A tyrosine stood out from the middle of the binding site on the target, a nucleotidyltransferase from Flavobacteriales (possibly a single domain of it). Around it lay a mostly helical surface where lysines and glutamates mingled with leucines and other aromatic residues. The binder was an antibody Fv. All structures and outcomes here were computed rather than measured, so every effect on binding is a prediction.

Target sequence: MELDIRYKQRFANYTKALEQLKKALYYFEENAKNEKNDFLEIIGISVIKSFEFSFELAWNLMKDYATYQGITNVAGSRDAIREAFAMGLINEKNQMIWREMIISRNQSSHTYNQSTATDILKKIKEDYLFAFQDFEEKMKPLSQ

Starting Fv: VH: EVQLQQSGAELVKPGASVKLSCTASGFIFTKFTMHWVKQRPEQGLEWIGRIHLRSGEIKYDPKFQGKATITADTSSNSAYLQLSSLTSEDTAVYYCSRSTEYDIIDYWGQGTLVTVSA VL: DIQMTQSPSSLSASLGGKVTITCKASQDVVSRLAWYQHKPGKGPRLLIHYADVLRPGIPSRFSGSGSGRDYSFSISNLEPEDIATYYCLQTFYGVTFGGGTKLEIK

A model of the two together, with the target as the first chain:
């Protein structure tokens, strides 16, 4: 019965997507240590696709939880992030990082080049992963 | 080379406190999470808690709330475990370990034996 | 709170043989599962993480598999150095070790 609630089902999918992102990042960094790795670009694409999935699931989870709490008019990712901050699901430091994810998500789906991919990969490793993990920890007790 | 060097064995009396240390080298200490793990004789490994060095956040297993205090000193690359109100149940080997940003506990110290004896 | 049920608690096997150890989680741990080797006087040694990813430098005769709540760990071509206690560890819902498996070689 708990998994029949929309945001709890969304949370289950979010955790699976985040684990795929972590695994992809692990392989990306292990292969980057080998400076001549023909697979590094392919693994990098996998990391970016996993980021896209994780981000889409995350903001829809924020929206689904807001709806469960009676909050309406959450139209997109920017609204969902604002409401998640207001509900204490993300902290002030991570709010700016979540907004940067919107930019990276748009760049990854509309224009692809190696420079853009390299910048997004760096942000995923340095900032986005931690924001995803923090949000996962906030949602765990709410989704049990 | 990643190394976690733990302090030496301790023989302590019931009711006292003890503070164990774990000194890190070969990596950027503040980028990792440090864990403490207990192993009693003939029993398995029990997680005590962790300190996330980037944020300073500390989390304990409920069984060790009030028993264990985890601290760290980034200037000496050291993590500490303080155990209070010692009883015979606290006789164990205590391990420190680190976890990566991918939540992989990949390196462990050699362990510190704490013996609580009257 | 997550329970990790590791089986068997002990086993004895012949050199060159194969053994399999299992861990069952009380909830889905999303492959956030690792396997450790522990010998007396030393800290535990990471063998496998993410259920099936072999750590660099670990011999390929060690392997892991599983997903969800059910995980397995195997050692093939057993060698004397494999005498140890083996533990699974989940890190999705906090941190919980399995009960351990003592491996002896007869």
């Amino acid at each position: 019965m708990e998994l029949d609630i929309r945001y709890k089902q969304r949370f289950a999918n979010y955790t699976k997507a985040l684990e795929q992102l972590k695994k992809a990042l692990y392989y990306f960094e292990e292969n980057a240590k080998n400076e001549k790795n023909d697979f590094l670009e392919i693994i990098g694409i996998s990391v970016i696709k996993s980021f896209e999935f994780s981000f889409e699931l995350a903001w829809n989870l924020m929206k689904d939880y807001a709806t469960y709490q009676g909050i309406t008019n959450v139209a997109g990712s920017r609204d969902a992030i604002r409401e998640a901050f207001a509900m204490g699901l993300i902290n002030e430091k991570n709010q700016m990082i979540w907004r940067e994810m919107i930019i990276s998500r748009n760049q990854s789906s509309h224009t692809y080049n190696q420079s853009t991919a390299t910048d997004i990969l760096k942000k995923i490793k340095e900032d986005y992963l931690f924001a995803f993990q923090d949000f996962e920890e906030k949602m765990k007790p709410l989704s049990q | 080379e990643v190394q976690l060097q733990q302090s030496g064995a301790e023989l302590v009396k019931p009711g006292a406190s003890v503070k164990l240390s774990c000194t890190a080298s070969g990596f950027i200490f503040t980028k990792f999470t440090m864990h403490w793990v207990k192993q009693r004789p003939e029993q398995g490994l029990e997680w005590i808690g962790r300190i996330h060095l980037r944020s300073g956040e500390i989390k304990y297993d409920p069984k060790f709330q009030g028993k264990a205090t985890i601290t760290a000193d980034t200037s000496s690359n050291s993590a500490y475990l303080q155990l209070s109100s010692l009883t015979s149940e606290d006789t164990a080997v205590y391990y420190c370990s680190r976890s990566t940003e991918y939540d992989i506990i990949d390196y462990w110290g050699q362990g510190t034996l704490v013996t609580v004896s009257a | 709170d997550i329970q990790m049920t590791q089986s068997p608690s002990s086993l004895s096997a012949s050199l060159g043989g194969k053994v399999t150890i299992t861990c069952k989680a009380s909830q889905d741990v999303v492959s956030r599962l690792a396997w450790y080797q522990h010998k007396p006087g030393k800290g535990p040694r990471l063998l496998i993480h993410y259920a099936d990813v072999l750590r660099p430098g670990i011999p390929s005769r060690f392997s892991g598999s599983g997903s969800g709540r059910d995980y397995s760990f195997s050692i093939s071509n057993l060698e004397p150095e494999d005498i140890a206690t083996y533990y699974c560890l989940q890190t999705f819902y906090g941190v919980t070790f399995g009960g351990g498996t003592k491996l002896e070689i007869k």

Heavy- and light-chain residues carry the prefixes H: and L:, target residues carry none, and numbering is sequential along each chain. Initially, the central Tyr26 was surrounded by H:Tyr102, H:Ile104, L:His49 and L:Tyr50. Each candidate was made from, and compared with, the best design so far, called the template.

The predicted effect of L:V53Q was negative. In CDR-L2, L:Val53 had rested against Tyr27, and the glutamine formed a hydrogen bond to that residue instead. Nearby, L:Tyr50 lost its packing on Lys22 and L:Asp52 its salt bridge with Lys23. The heavy chain gained polar contacts with Glu126 and Glu137, but these apparently did not make up for disturbing the nonpolar fit around Tyr27.

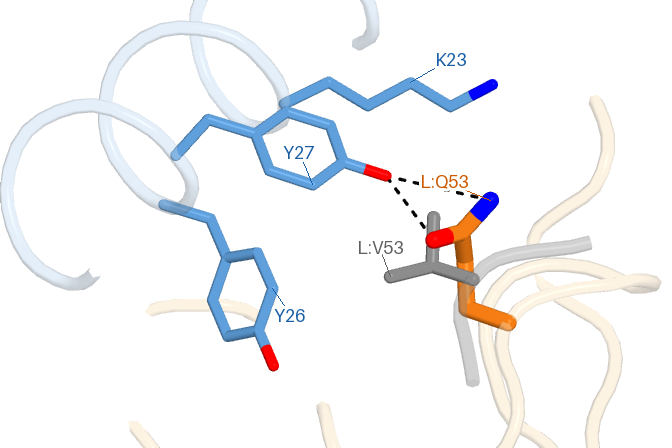
L:V53Q is shown with Lys23, Tyr26 and Tyr27, with the old side chain in gray, the new one in orange and target residues in blue. Only one of the repeated predictions is pictured each time, with dashes for its possible hydrogen bonds; only those that persist from model to model count as bonds in the text.

The double swap L:R32W/L:Y93I was far inferior by the score, and no reliable binding pose emerged. L:Arg32 in CDR-L1 had packed and paired with Glu19, despite lying near the positive Lys22, whereas L:Tyr93 in CDR-L3 only grazed Lys140 and Gln144. Losing the salt bridge to a bulky, neutral tryptophan was a plausible cause, but the two swaps were not separated.

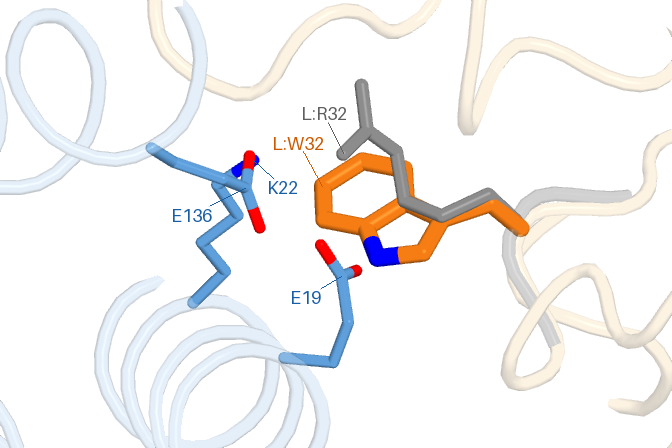
L:R32W is overlaid on the earlier design's pose, beside Glu19, Lys22 and Glu136.

With L:F92V, computed binding went down sharply and the complex could not be modeled with confidence. L:Phe92 in CDR-L3 had lain against Thr15 and Lys140, with a backbone hydrogen bond to the lysine. A short, β-branched valine may have lacked the reach for this space or altered the loop's shape.

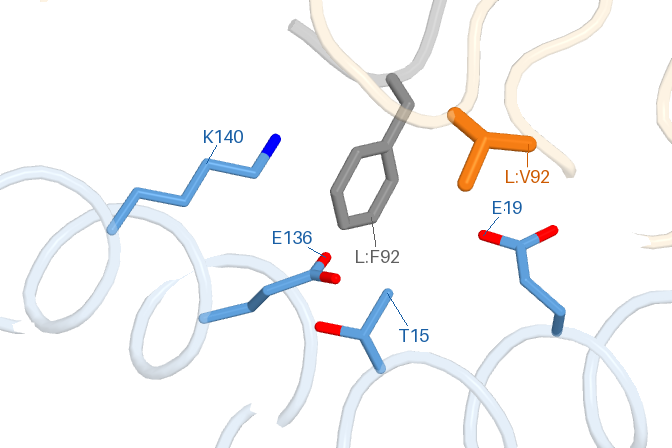
L:F92V is shown with Thr15, Glu19, Glu136 and Lys140.

H:R54G was predicted to be very harmful, leaving the Fv without a dependable pose. The arginine, in CDR-H2, had packed against Phe130, an aromatic partner well suited to its long chain and flat, charged tip. Glycine removed that surface entirely and may also have loosened the loop.

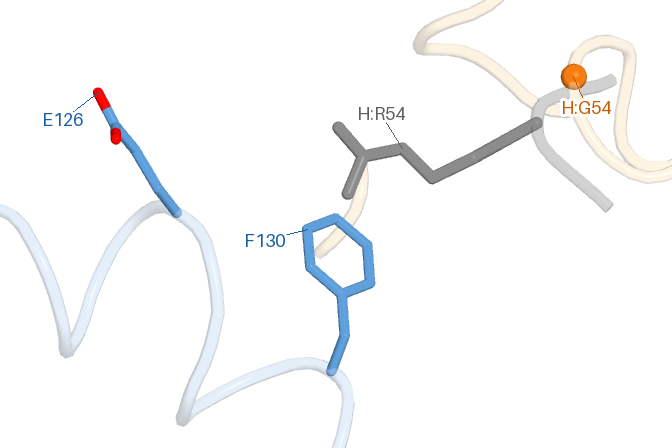
H:R54G is overlaid on the earlier design's pose, beside Glu126 and Phe130.

L:F92Q was predicted to be harmless, though no improvement, and the template stayed. Glutamine gave up the ring's packing on Thr15 and Lys140 but kept the backbone hydrogen bond to Lys140, while L:Arg32 gained one to the backbone of Thr15. An aromatic ring was therefore not essential here, and a longer neutral side chain seemed to serve where valine had not.

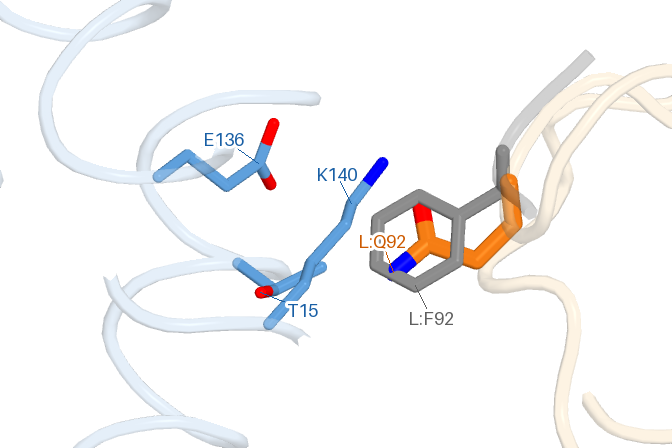
L:F92Q is shown with Thr15, Glu136 and Lys140.

For H:E101Q/H:Y102L, in CDR-H3, the predicted effect was positive, and this candidate became the template. H:Glu101 had formed a salt bridge with Lys125 but sat close to the like-charged Glu29. Glutamine shed both interactions while retaining the packing on Phe130 and the backbone hydrogen bond to Gln133. H:Tyr102 had touched Leu25, Tyr26, Glu29, Lys125 and Leu129 and hydrogen-bonded to Glu29; the smaller leucine settled against Lys22, Leu25 and Tyr26. Relief of charge repulsion or a better hydrophobic fit could each have contributed, so neither swap could be credited alone.

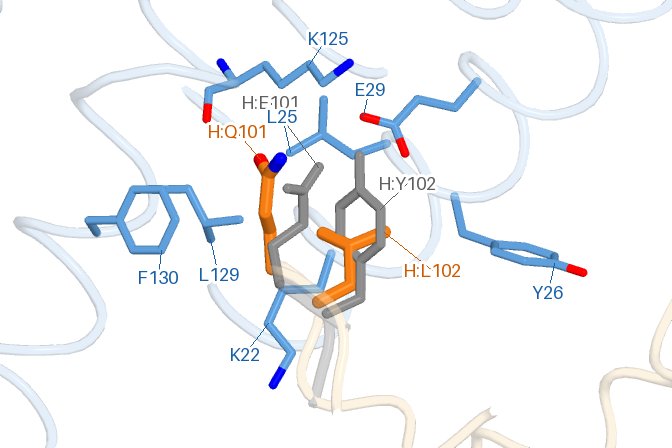
H:E101Q/H:Y102L is shown with Lys22, Leu25, Tyr26, Glu29, Lys125, Leu129 and Phe130.

Computed binding went up with L:L33F, which was carried forward. Neither side chain at this CDR-L1 position touched the target consistently, so the contacts did not explain the gain. The larger ring may have supported the loop bearing L:Arg32 from within.

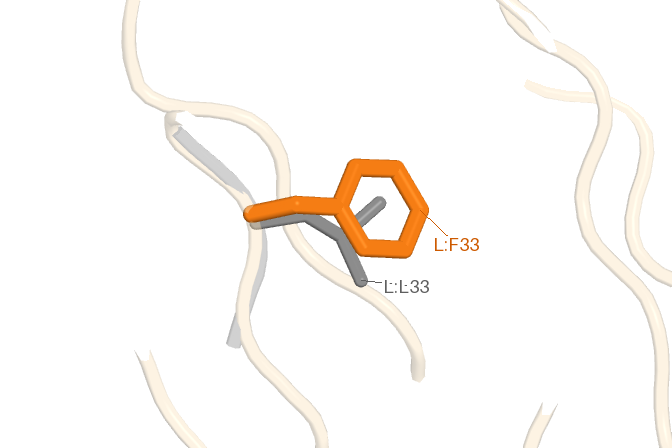
L:L33F is shown with no target residue close enough to be drawn.

H:I104P was predicted to be helpful and joined the template. The CDR-H3 isoleucine had leaned on Tyr26, whereas proline made no lasting target contact. H:Leu102 shifted from Tyr26 to Leu129, and L:Tyr50 gained a hydrogen bond to the backbone of Lys22. Meanwhile, H:Asp103 lost its salt bridge with Lys22 and L:His49 its hydrogen bond to Tyr26. Because proline restricts the backbone, a more favorable loop shape may have outweighed these losses.

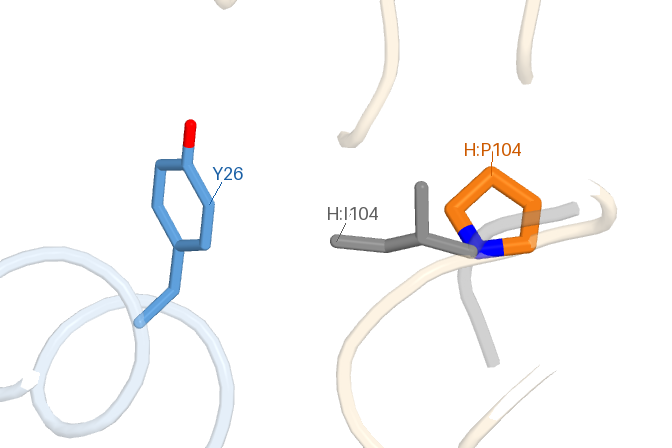
H:I104P is shown with Tyr26.

L:Y93H left computed binding about the same and was not retained. By this stage L:Tyr93 packed against Lys140 and Gln144, which the smaller histidine only brushed. That contact at the edge of the site appeared to contribute little.

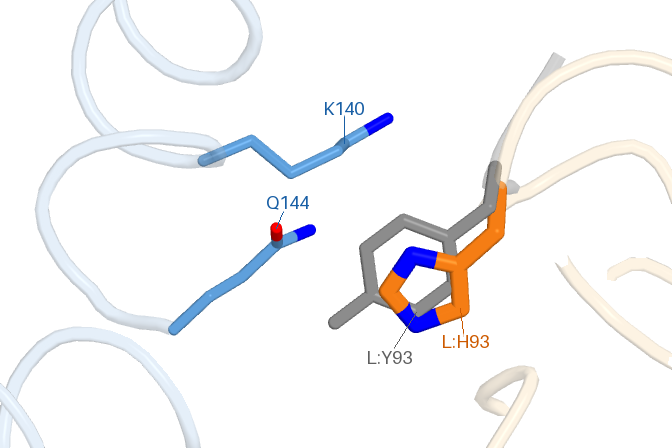
L:Y93H is shown with Lys140 and Gln144.

The predicted effect of L:F92E was strongly negative. Glutamate kept the backbone hydrogen bond to Lys140 and added a salt bridge to it, but abandoned the packing on Phe11, Thr15 and Lys140 and brought a negative charge near Glu136. L:Arg32 lost its bond to the Thr15 backbone and now lay near the like-charged Lys140, while L:Tyr93 came off Gln144. Since the similarly sized glutamine had been tolerated on an earlier template, charge was the likelier problem.

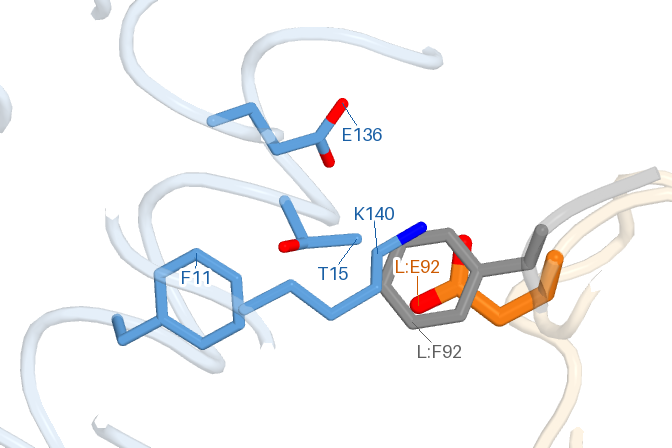
L:F92E is shown with Phe11, Thr15, Glu136 and Lys140.

The framework swap L:H49F was inferior by the score. Both rings packed against Tyr26, but the neighboring L:Tyr50 lost its hydrogen bond to the Lys22 backbone. The larger phenylalanine may have nudged that neighbor out of place.

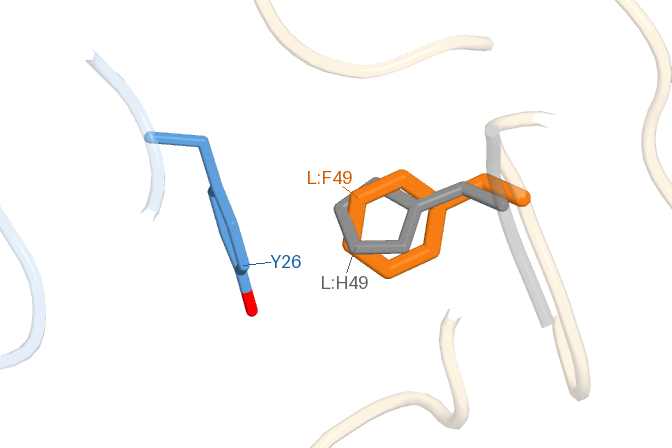
L:H49F is shown with Tyr26.

Computed binding went down steeply with L:Y50Q. This CDR-L2 tyrosine had spanned Glu19, Lys22, Lys23 and Tyr26 and hydrogen-bonded to the Lys22 backbone; glutamine kept only the packing on Lys23. H:Leu102 also moved from Leu129 back to Tyr26. A broad, rigid ring with a polar tip seemed to cover this stretch of helix in a way that a flexible amide could not.

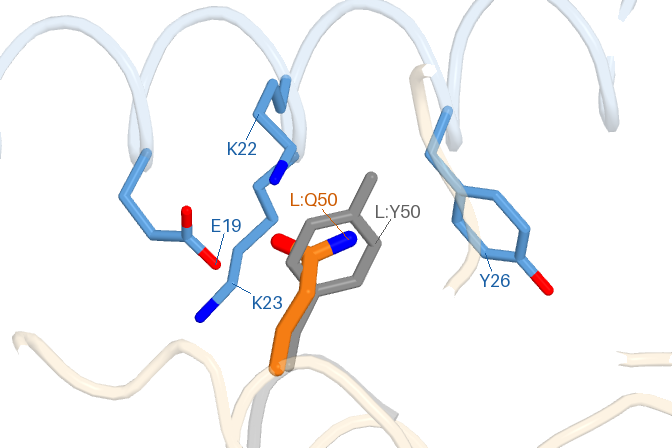
L:Y50Q is shown with Glu19, Lys22, Lys23 and Tyr26.

H:S55L had an essentially neutral predicted effect and was set aside. The CDR-H2 serine had made no regular contact, whereas leucine reached Asn91, Phe130 and Asp134. However, H:Glu57 now lay close to the like-charged Asp134, which may have canceled any benefit from the added packing.

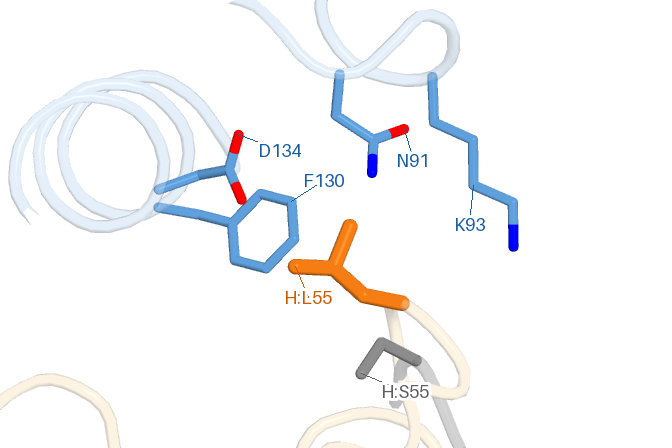
H:S55L is shown with Asn91, Lys93, Phe130 and Asp134.

L:V53S was predicted to be harmful. Serine made only glancing contact with Lys23 and Tyr27, in place of valine's packing on Tyr27. Both a larger and a smaller polar residue had thus fared worse here, suggesting a preference for a nonpolar side chain.

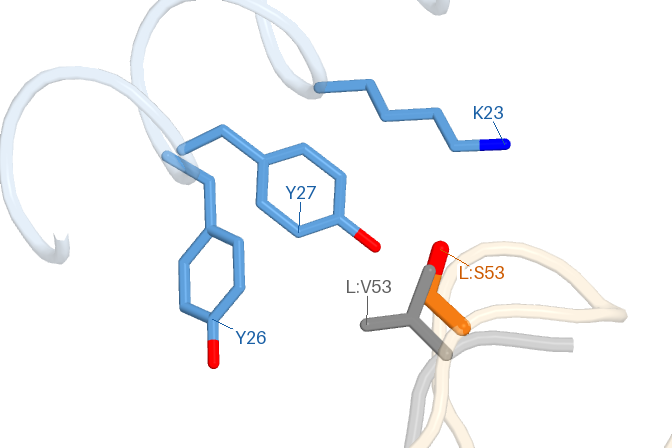
L:V53S is shown with Lys23, Tyr26 and Tyr27.

The best design overall carried H:E101Q/H:Y102L/H:I104P/L:L33F. It was far superior to the starting Fv by the score, and its interface was modeled with confidence.

Final Fv: VH: EVQLQQSGAELVKPGASVKLSCTASGFIFTKFTMHWVKQRPEQGLEWIGRIHLRSGEIKYDPKFQGKATITADTSSNSAYLQLSSLTSEDTAVYYCSRSTQLDPIDYWGQGTLVTVSA VL: DIQMTQSPSSLSASLGGKVTITCKASQDVVSRFAWYQHKPGKGPRLLIHYADVLRPGIPSRFSGSGSGRDYSFSISNLEPEDIATYYCLQTFYGVTFGGGTKLEIK

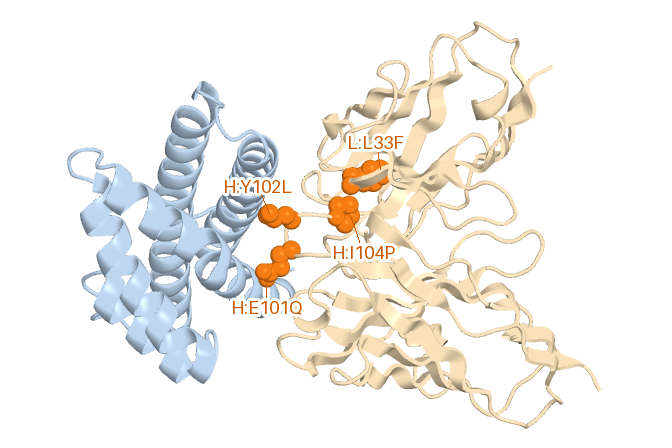
The whole final complex is shown with the target in pale blue, the binder in pale orange and the side chains that differ from the start as orange spheres.

On the light chain, the predictions favored tyrosine at L:50 across Glu19, Lys22, Lys23 and Tyr26, flanked by histidine at L:49 against Tyr26 and nonpolar valine at L:53 against Tyr27. L:92 suited a sizable neutral residue, phenylalanine or glutamine, beside Lys140. L:Arg32 paired with Glu19 and Glu136, and L:Asp52 with Lys23, although neither was tested alone. On the heavy chain, they favored arginine at H:54, lying on Phe130 and pairing with Asp127, and the combination of neutral glutamine at H:101 near Gln133 with leucine at H:102 against Lys22, Leu25 and Leu129. H:Pro104 and L:Phe33 were favored without steady target contact, possibly by shaping their loops, while L:93 and H:55 each tolerated a change. The predictions argued against valine or negative charge at L:92, glycine at H:54, glutamine at L:50, phenylalanine at L:49 and polar residues at L:53, even where a swap added a hydrogen bond or salt bridge.